# Substitutions in a nanobody directed at a bacterial toxin

Target, a bacterial toxin: MQKKCYFEFNQDKNIALLKEREISFEQVIALIEQDYVLNIQDHPNQGKYPNQKIYVVEIDGYCYLVSCVINEDKVFLKTIIPSRKATKEYIKAKGKKL

Starting nanobody (VHH), with residues numbered sequentially along each chain shown: QVQLVESGGGLVQPGGSLRLSCAASGFRLSSIDILLTGWFRQAPGQGLEAVAAIRRRSGITYYADSVKGRFTISRDNSKNTLYLQMNSLRAEDTAVYYCAASRNYRPLVSELYNYWGQGTLVTVSS

Modelled complex:
């Protein structure tokens, strides 16, 4: 039996993301649960932001960085940021060997 | 401390079978931080070759063409162990087999795997 993850997020932040980018934490949660994550990175400043991870996901041909805090099976989603660099790496570089 | 330890290698005749195990410690193979686990191999004098991989959540499997239909990758999350069942073994399957885990979505690209075991030797010889 696969252990289920518990996802949490700030609802006001989610509303803002929907308004600004037409993207929601619910959409990202679905991608994570369906194994559509492209990469998982440690936050670049682990000293200031320990236990923060960045999920790289694709939505409609563009990549987004999803910052979150992970404690065991609990995931708090903090924000979603579009990434030109990740889009170049994962979308425009399609055709790399599987 | 993250650790992967392979076992089950040995000498086997062509056409025989062998089951490799990879015990994980210091992390869970089912961890949300891991996207893939897999097996790679290196024959004497050769580069590293992908063998098989399995996705953490969906369980979708990937195989190198050279092993399709003969090898089966599987995972037992309760034992925190990855397996490779190798059937119909051939001399060209002789190699050191490595267990590995990845935070990247590409299943058969060794350069993208983050954690590696020490390897277990499989020799297929009459």
């Amino acid at each position: 039996m696969q252990k289920k993850c518990y996802f949490e997020f700030n609802q006001d932040k989610n509303i803002a993301l929907l308004k600004e980018r037409e993207i929601s934490f619910e959409q990202v949660i679905a991608l994570i649960e369906q194994d559509y994550v492209l990469n998982i990175q440690d936050h670049p400043n682990q000293g200031k932001y320990p236990n923060q991870k960045i999920y790289v996901v694709e939505i409609d041909g563009y990549c987004y960085l999803v910052s979150c805090v992970i404690n065991e099976d609990k995931v708090f989603l903090k924000t979603i940021i579009p990434s030109r660099k990740a889009t170049k790496e994962y979308i425009k570089a399609k055709g790399k060997k599987l | 401390q993250v650790q992967l330890v392979e076992s089950g290698g040995g000498l086997v005749q062509p056409g025989g079978s062998l089951r490799l195990s990879c015990a994980a410690s210091g992390f869970r193979l089912s961890s949300i931080d891991i996207l893939l686990t897999g097996w790679f191999r290196q024959a004497p004098g050769q580069g590293l070759e992908a063998v098989a991989a399995i996705r953490r959540r969906s369980g979708i499997t990937y195989y190198a063409d050279s092993v399709k239909g003969r090898f089966t990758i599987s995972r037992d999350n309760s034992k925190n162990t990855l397996y490779l069942q190798m059937n119909s073994l051939r001399a060209e399957d002789t190699a050191v087999y490595y267990c590995a885990a990845s935070r990247n979505y590409r299943p058969l690209v060794s350069e993208l795997y983050n954690y590696w075991g020490q390897g277990t030797l499989v020799t297929v010889s009459s």

All structures and outcomes here are computed predictions, and none has been tested experimentally.

Design 1. Ile32Pro (CDR1), Arg56Gly (CDR2) and Arg106Tyr (CDR3) are together predicted to weaken binding relative to the starting nanobody. Binder Ile32 originally rests against target Cys5, Phe7, Tyr55, Ile70 and Val75, while Arg56 forms a salt bridge with target Asp35 and Arg106 lies against target Lys96. The variant cannot be placed reliably on the target. Proline may disturb the hydrophobic contact, but the three effects cannot be separated.

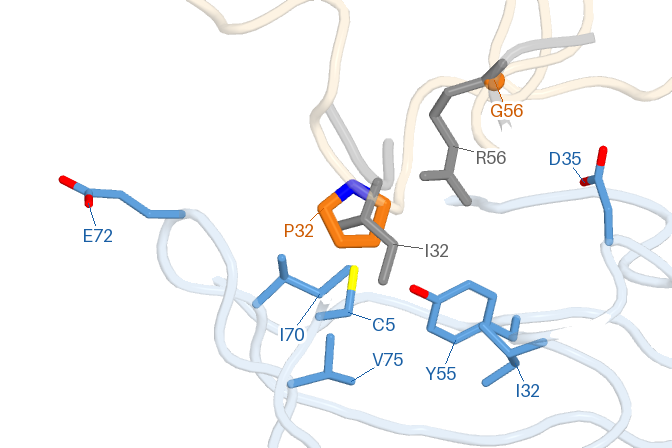
Ile32Pro and Arg56Gly, with old side chains in gray, new ones in orange and target residues, including Cys5, Asp35 and Tyr55, in blue. Dashes in these pictures mark polar contacts in a single prediction; only those that persist from model to model count as bonds in the text.

Design 2. With Leu35Met in CDR1, the nanobody is predicted to bind more weakly. Leu35 sits against target Val37 and Ile40, and the methionine variant has no dependable binding geometry. Branched leucine probably fits this aliphatic surface better than a more flexible chain does.

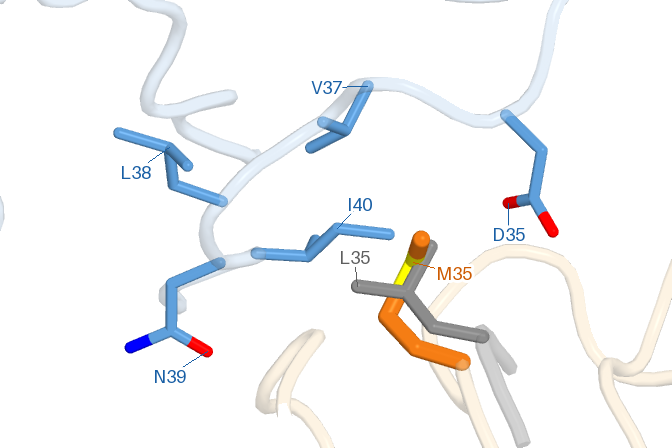
Leu35Met beside target Val37, Asn39 and Ile40.

Design 3. Asn104His in CDR3 is predicted to weaken binding. Asn104 only grazes target Leu38, Asn39 and Tyr90. The larger imidazole ring may be hard to accommodate there, although the modelled complex is too uncertain to show this.

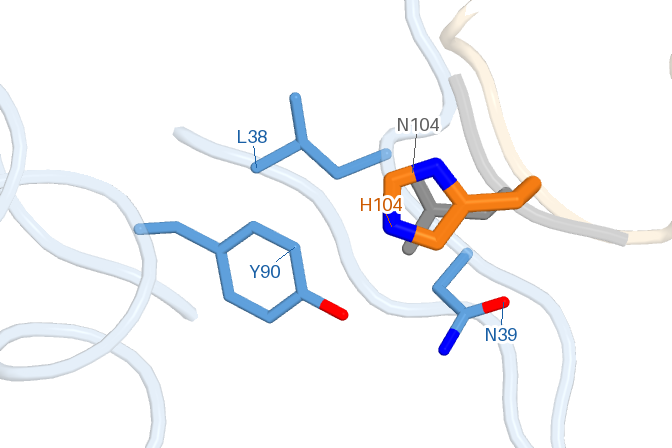
Asn104His near target Leu38, Asn39 and Tyr90.

Design 4. Combining Ser58Thr in CDR2 with Arg103Gln and Leu108Phe in CDR3 is predicted to weaken binding, so the starting nanobody remains the current lead. There, Ser58 hydrogen bonds to target Asp35 and Leu108 brushes target Leu98. Arg103 pairs with the backbone of target Ile40 and forms a salt bridge with target Asp42. The variant yields no reliable complex, and these contacts do not identify the cause.

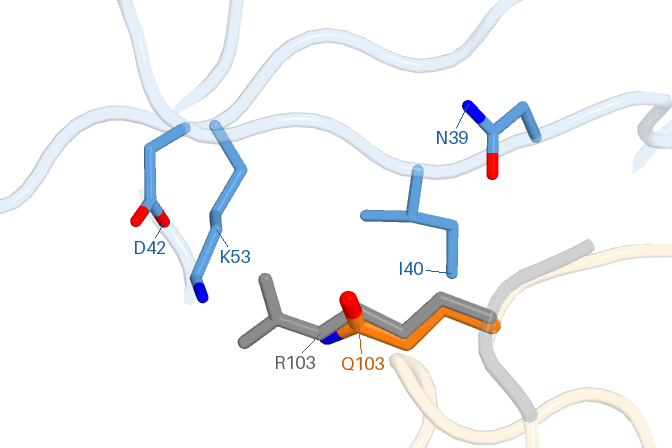
Arg103Gln with target Ile40, Asp42 and Lys53.

Design 5. The CDR1 pair Ser30Asp and Asp33Thr is predicted to strengthen binding greatly, and this design becomes the current lead. Ser30 has no stable partner, whereas Asp30 lightly contacts target Met1, Gln2 and Lys3. Position 33 stays at the margin of target Ile40 and Ile70. Elsewhere, binder Asn104 gains a hydrogen bond to target Asn39, Arg57 shifts its packing from target Glu33 to Gln34, and binder Ile32 loses packing against target Tyr55 and Ile70. The pair plausibly brings a negative charge near a lysine while removing one from a hydrophobic surface, but neither substitution is tested alone.

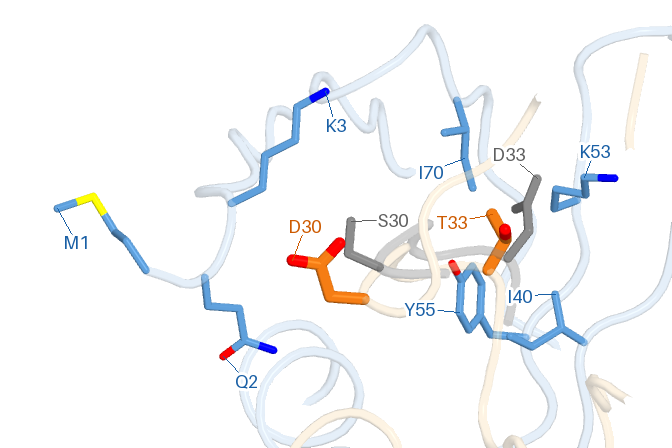
Ser30Asp and Asp33Thr with target Lys3, Ile40, Tyr55 and Ile70.

Design 6. Adding Ile34Pro and Arg103Gly gives a nanobody predicted to bind far more weakly. In the current lead, Ile34 makes only glancing contact with target Asp35 and Ile40, while Arg103 both hydrogen bonds to and lies against Ile40, a strand residue. The variant's position on the target is unresolved. Proline removes a backbone NH and glycine adds flexibility, so either could unsettle its loop.

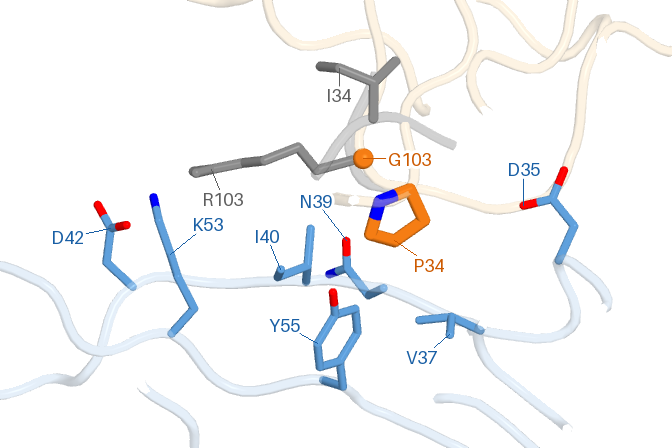
Ile34Pro and Arg103Gly with target Asp35, Ile40 and Asp42.

Design 7. Arg56Ser, Arg103Gln and Leu108Phe are jointly predicted to strengthen binding, and all are carried forward in the current lead. Gln103 keeps the backbone bond and packing with target Ile40, giving up the salt bridge to target Asp42 but also removing a positive charge near target Lys53. Phe108 makes fuller contact with target Leu98. Ser56 lacks the salt bridge to target Asp35, against which binder Arg55 now settles, and Arg57 moves a hydrogen bond from the backbone of target Glu33 to that of Lys3. Less repulsion and better packing may outweigh the lost ion pairs. Two of these substitutions also occur in design 4, so their value seems to depend on the surrounding sequence.

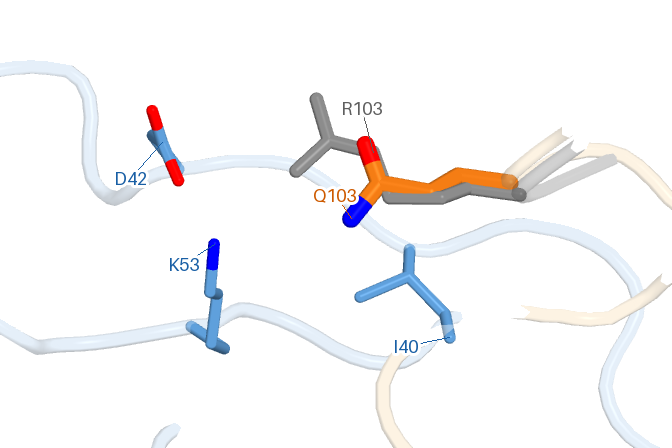
Arg103Gln beside target Ile40, Asp42 and Lys53.

Design 8. Predicted binding is essentially unchanged by Ile32Leu, Ser58Thr and Gln103Arg, and the set is not retained. Leu32 keeps its contacts with target Cys5 and Tyr55 but exchanges target Phe7 and Ile32 for Ile70 and Asp73. Thr58 adds contact with target Gln34, and Arg103 restores both the salt bridge and the nearby like charge. Binder Asn104 loses its bond to target Asn39. Gains and losses may cancel.

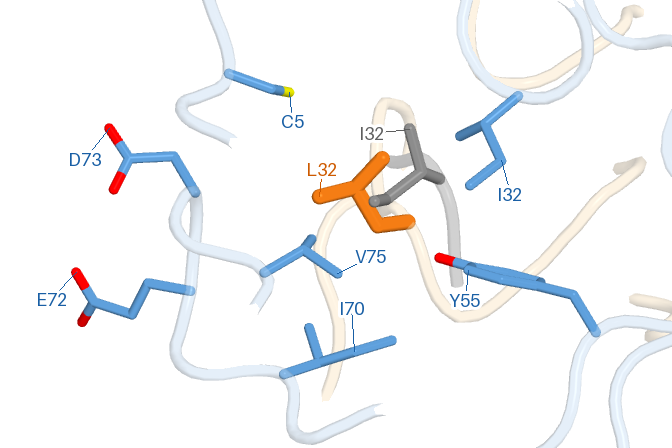
Ile32Leu among target Cys5, Ile32, Tyr55, Ile70 and Asp73.

Design 9. The Gln103Val variant is predicted to bind about as tightly as the current lead, which stays in place. Valine preserves the backbone bond and packing with target Ile40, although binder Asn104 loses hydrogen bonds to target Asn39 and Tyr90. The glutamine amide therefore appears dispensable.

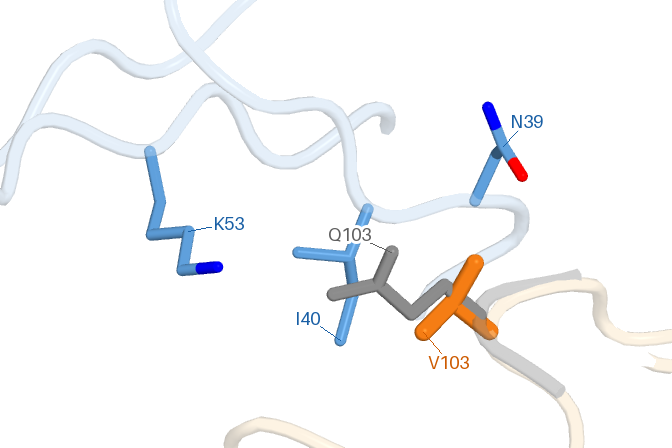
Gln103Val with target Asn39, Ile40 and Lys53.

Design 10. Together, Ser56His, Asn104Leu and Arg106Leu are predicted to weaken binding sharply. In the current lead, Ser56 scarcely reaches target Asp35, Asn104 hydrogen bonds to target Asn39 and Tyr90, and Arg106 lies along target Lys97. No trustworthy complex emerges for the variant. Leucine cannot reproduce the side-chain hydrogen bonds of asparagine, and design 3 also suggests a preference for Asn104, but the other substitutions may contribute.

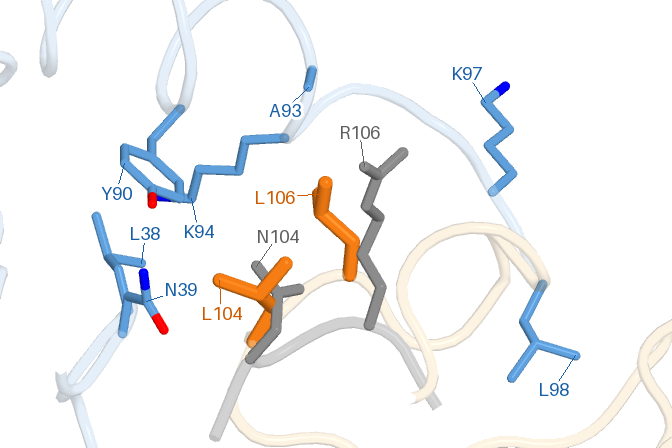
Asn104Leu and Arg106Leu with target Asn39, Tyr90 and Lys97.

Design 11. A nanobody carrying Ile32Ser, Leu35Phe and Pro107Leu is predicted to bind much more weakly. All three alter nonpolar contacts: binder Ile32 with target Cys5, Phe7 and Ile32, Leu35 with target Val37 and Ile40, and Pro107 with target Leu98. The new contacts cannot be assigned with confidence. Lost hydrophobic surface, excess bulk at position 35 and a looser CDR3 are all possible causes.

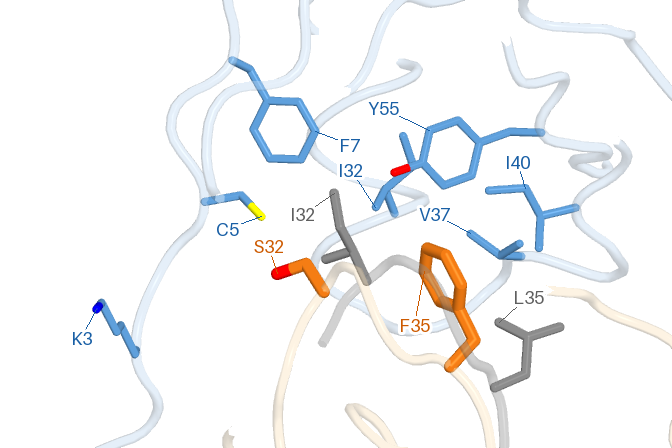
Ile32Ser and Leu35Phe with target Cys5, Phe7, Val37 and Ile40.

Design 12. Gln103Tyr is predicted to weaken binding. Tyrosine retains the backbone bond and packing with target Ile40, so the contacts do not explain the result. The rigid ring may suit this site less well than glutamine or valine.

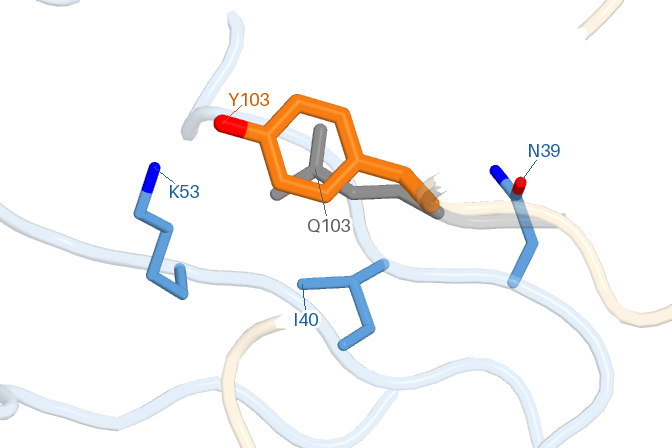
Gln103Tyr near target Asn39, Ile40 and Lys53.

Design 13. Arg57Ile in CDR2 leaves predicted binding about the same and is not kept. Isoleucine still rests against target Asp35, but the hydrogen bonds to that residue and to the backbone of target Lys3 disappear. These bonds apparently contribute little overall, or nonpolar packing compensates for them.

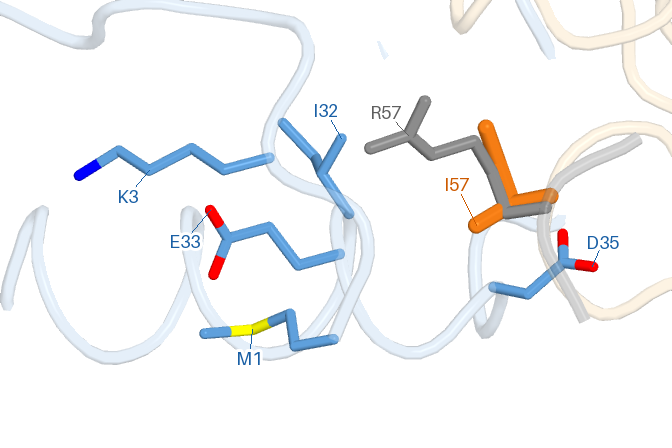
Arg57Ile with target Lys3, Glu33 and Asp35.

Design 14. With Thr33Tyr, the nanobody is predicted to bind more weakly. Tyrosine keeps the contact with target Ile70 and adds a hydrogen bond to the backbone of target Glu72, while binder Arg106 gains one to the backbone of target Lys97. These additions do not account for the decline, and accommodating the ring may cost more than they return.

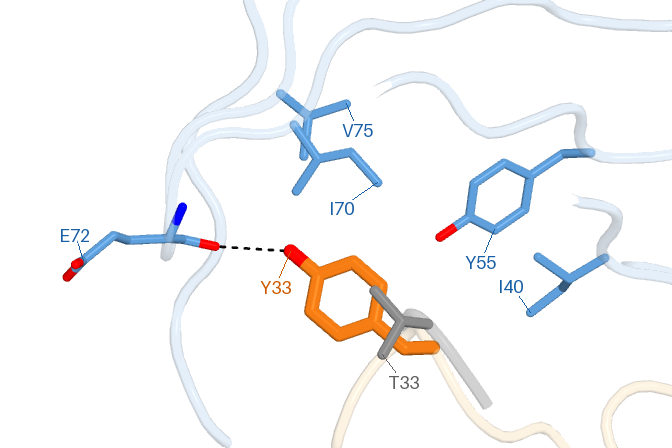
Thr33Tyr beside target Tyr55, Ile70 and Glu72.

Design 15. Ser58Thr alone is predicted to strengthen binding and joins the current lead. Threonine preserves the backbone and side-chain hydrogen bonds to target Asp35 and adds packing against target Gln34. Neighbouring binder Arg57 gains packing and a salt bridge with target Glu33. The extra methyl group probably improves the fit at the end of this target helix, a benefit that accompanying substitutions may have masked in designs 4 and 8.

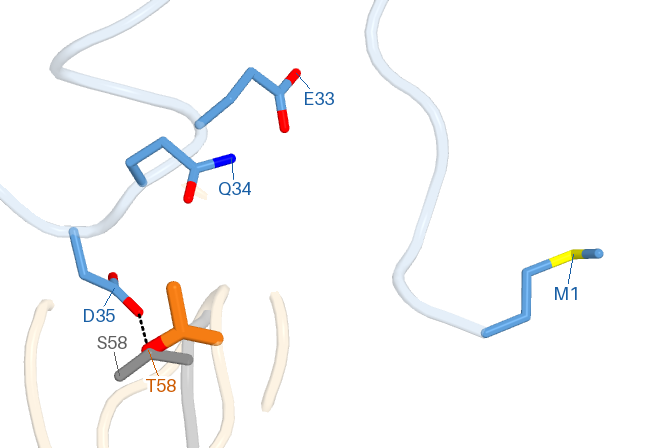
Ser58Thr with target Glu33, Gln34 and Asp35.

Design 16. Arg28Gln, Arg55His and Arg106Trp are predicted to weaken binding severely. In the current lead, Arg55 lies against target Asp35, Arg28 skims target Lys3, and Arg106 lightly contacts target Lys97 and Leu98. The variant has no well-defined binding mode. Losing a positive charge beside Asp35 or adding a bulky indole could be responsible, but neither is isolated.

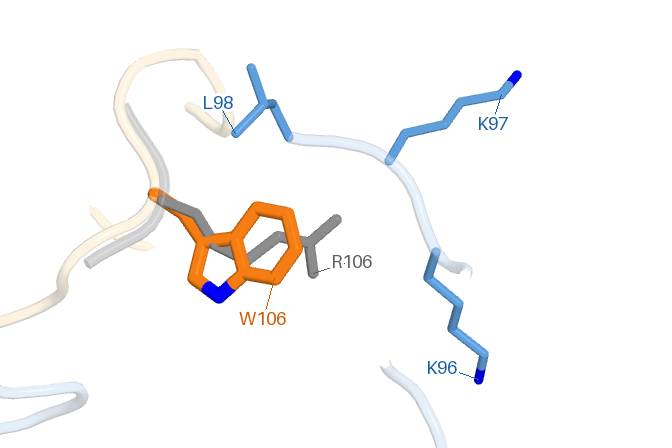
Arg106Trp, superimposed on the earlier design's pose, with target Lys96, Lys97 and Leu98.

Design 15 ranks highest overall and is predicted to bind far more tightly than the starting nanobody, with a confidently modelled interface. It carries Ser30Asp, Asp33Thr, Arg56Ser, Ser58Thr, Arg103Gln and Leu108Phe.

Final sequence: QVQLVESGGGLVQPGGSLRLSCAASGFRLDSITILLTGWFRQAPGQGLEAVAAIRSRTGITYYADSVKGRFTISRDNSKNTLYLQMNSLRAEDTAVYYCAASQNYRPFVSELYNYWGQGTLVTVSS

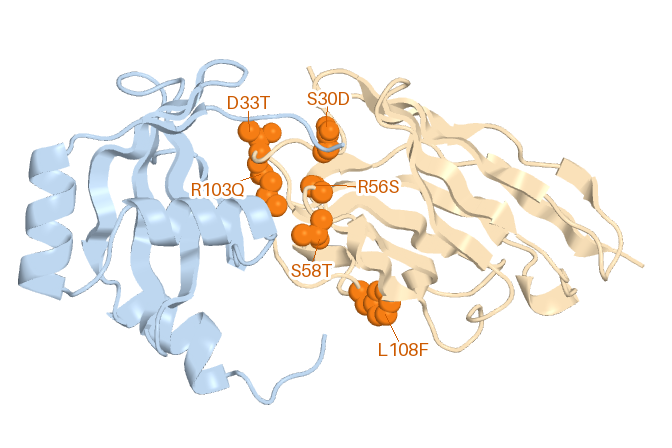
The final complex, with the target in pale blue, the nanobody in pale orange and side chains that differ from the start as orange spheres.

The predictions favor a binder whose CDR1 presents branched aliphatic side chains to the target's nonpolar surface: binder Ile32 against target Cys5 and Ile32, and Leu35 against target Val37 and Ile40. As a pair, they also favor Asp30 near target Lys3 and a small, uncharged Thr33 beside target Ile70. In CDR2, Arg55, Arg57 and Thr58 gather around target Asp35. Position 58 does best with both a hydroxyl and a methyl group, whereas position 57 tolerates isoleucine.

In CDR3, the favored arrangement pairs the backbones of binder Gln103 and Tyr105 with target Ile40 and Leu38, while Tyr105 also meets target Tyr90 and Pro107 meets target Leu98. Glutamine or valine serves at position 103, and asparagine is preferred at 104. The predictions argue against methionine at binder position 35, histidine at 104 and tyrosine at 33 or 103. New prolines and glycines in the loops also appear unfavorable, though only combined substitutions support this. Overall, side-chain fit seems a better guide to predicted binding than the addition of hydrogen bonds or salt bridges.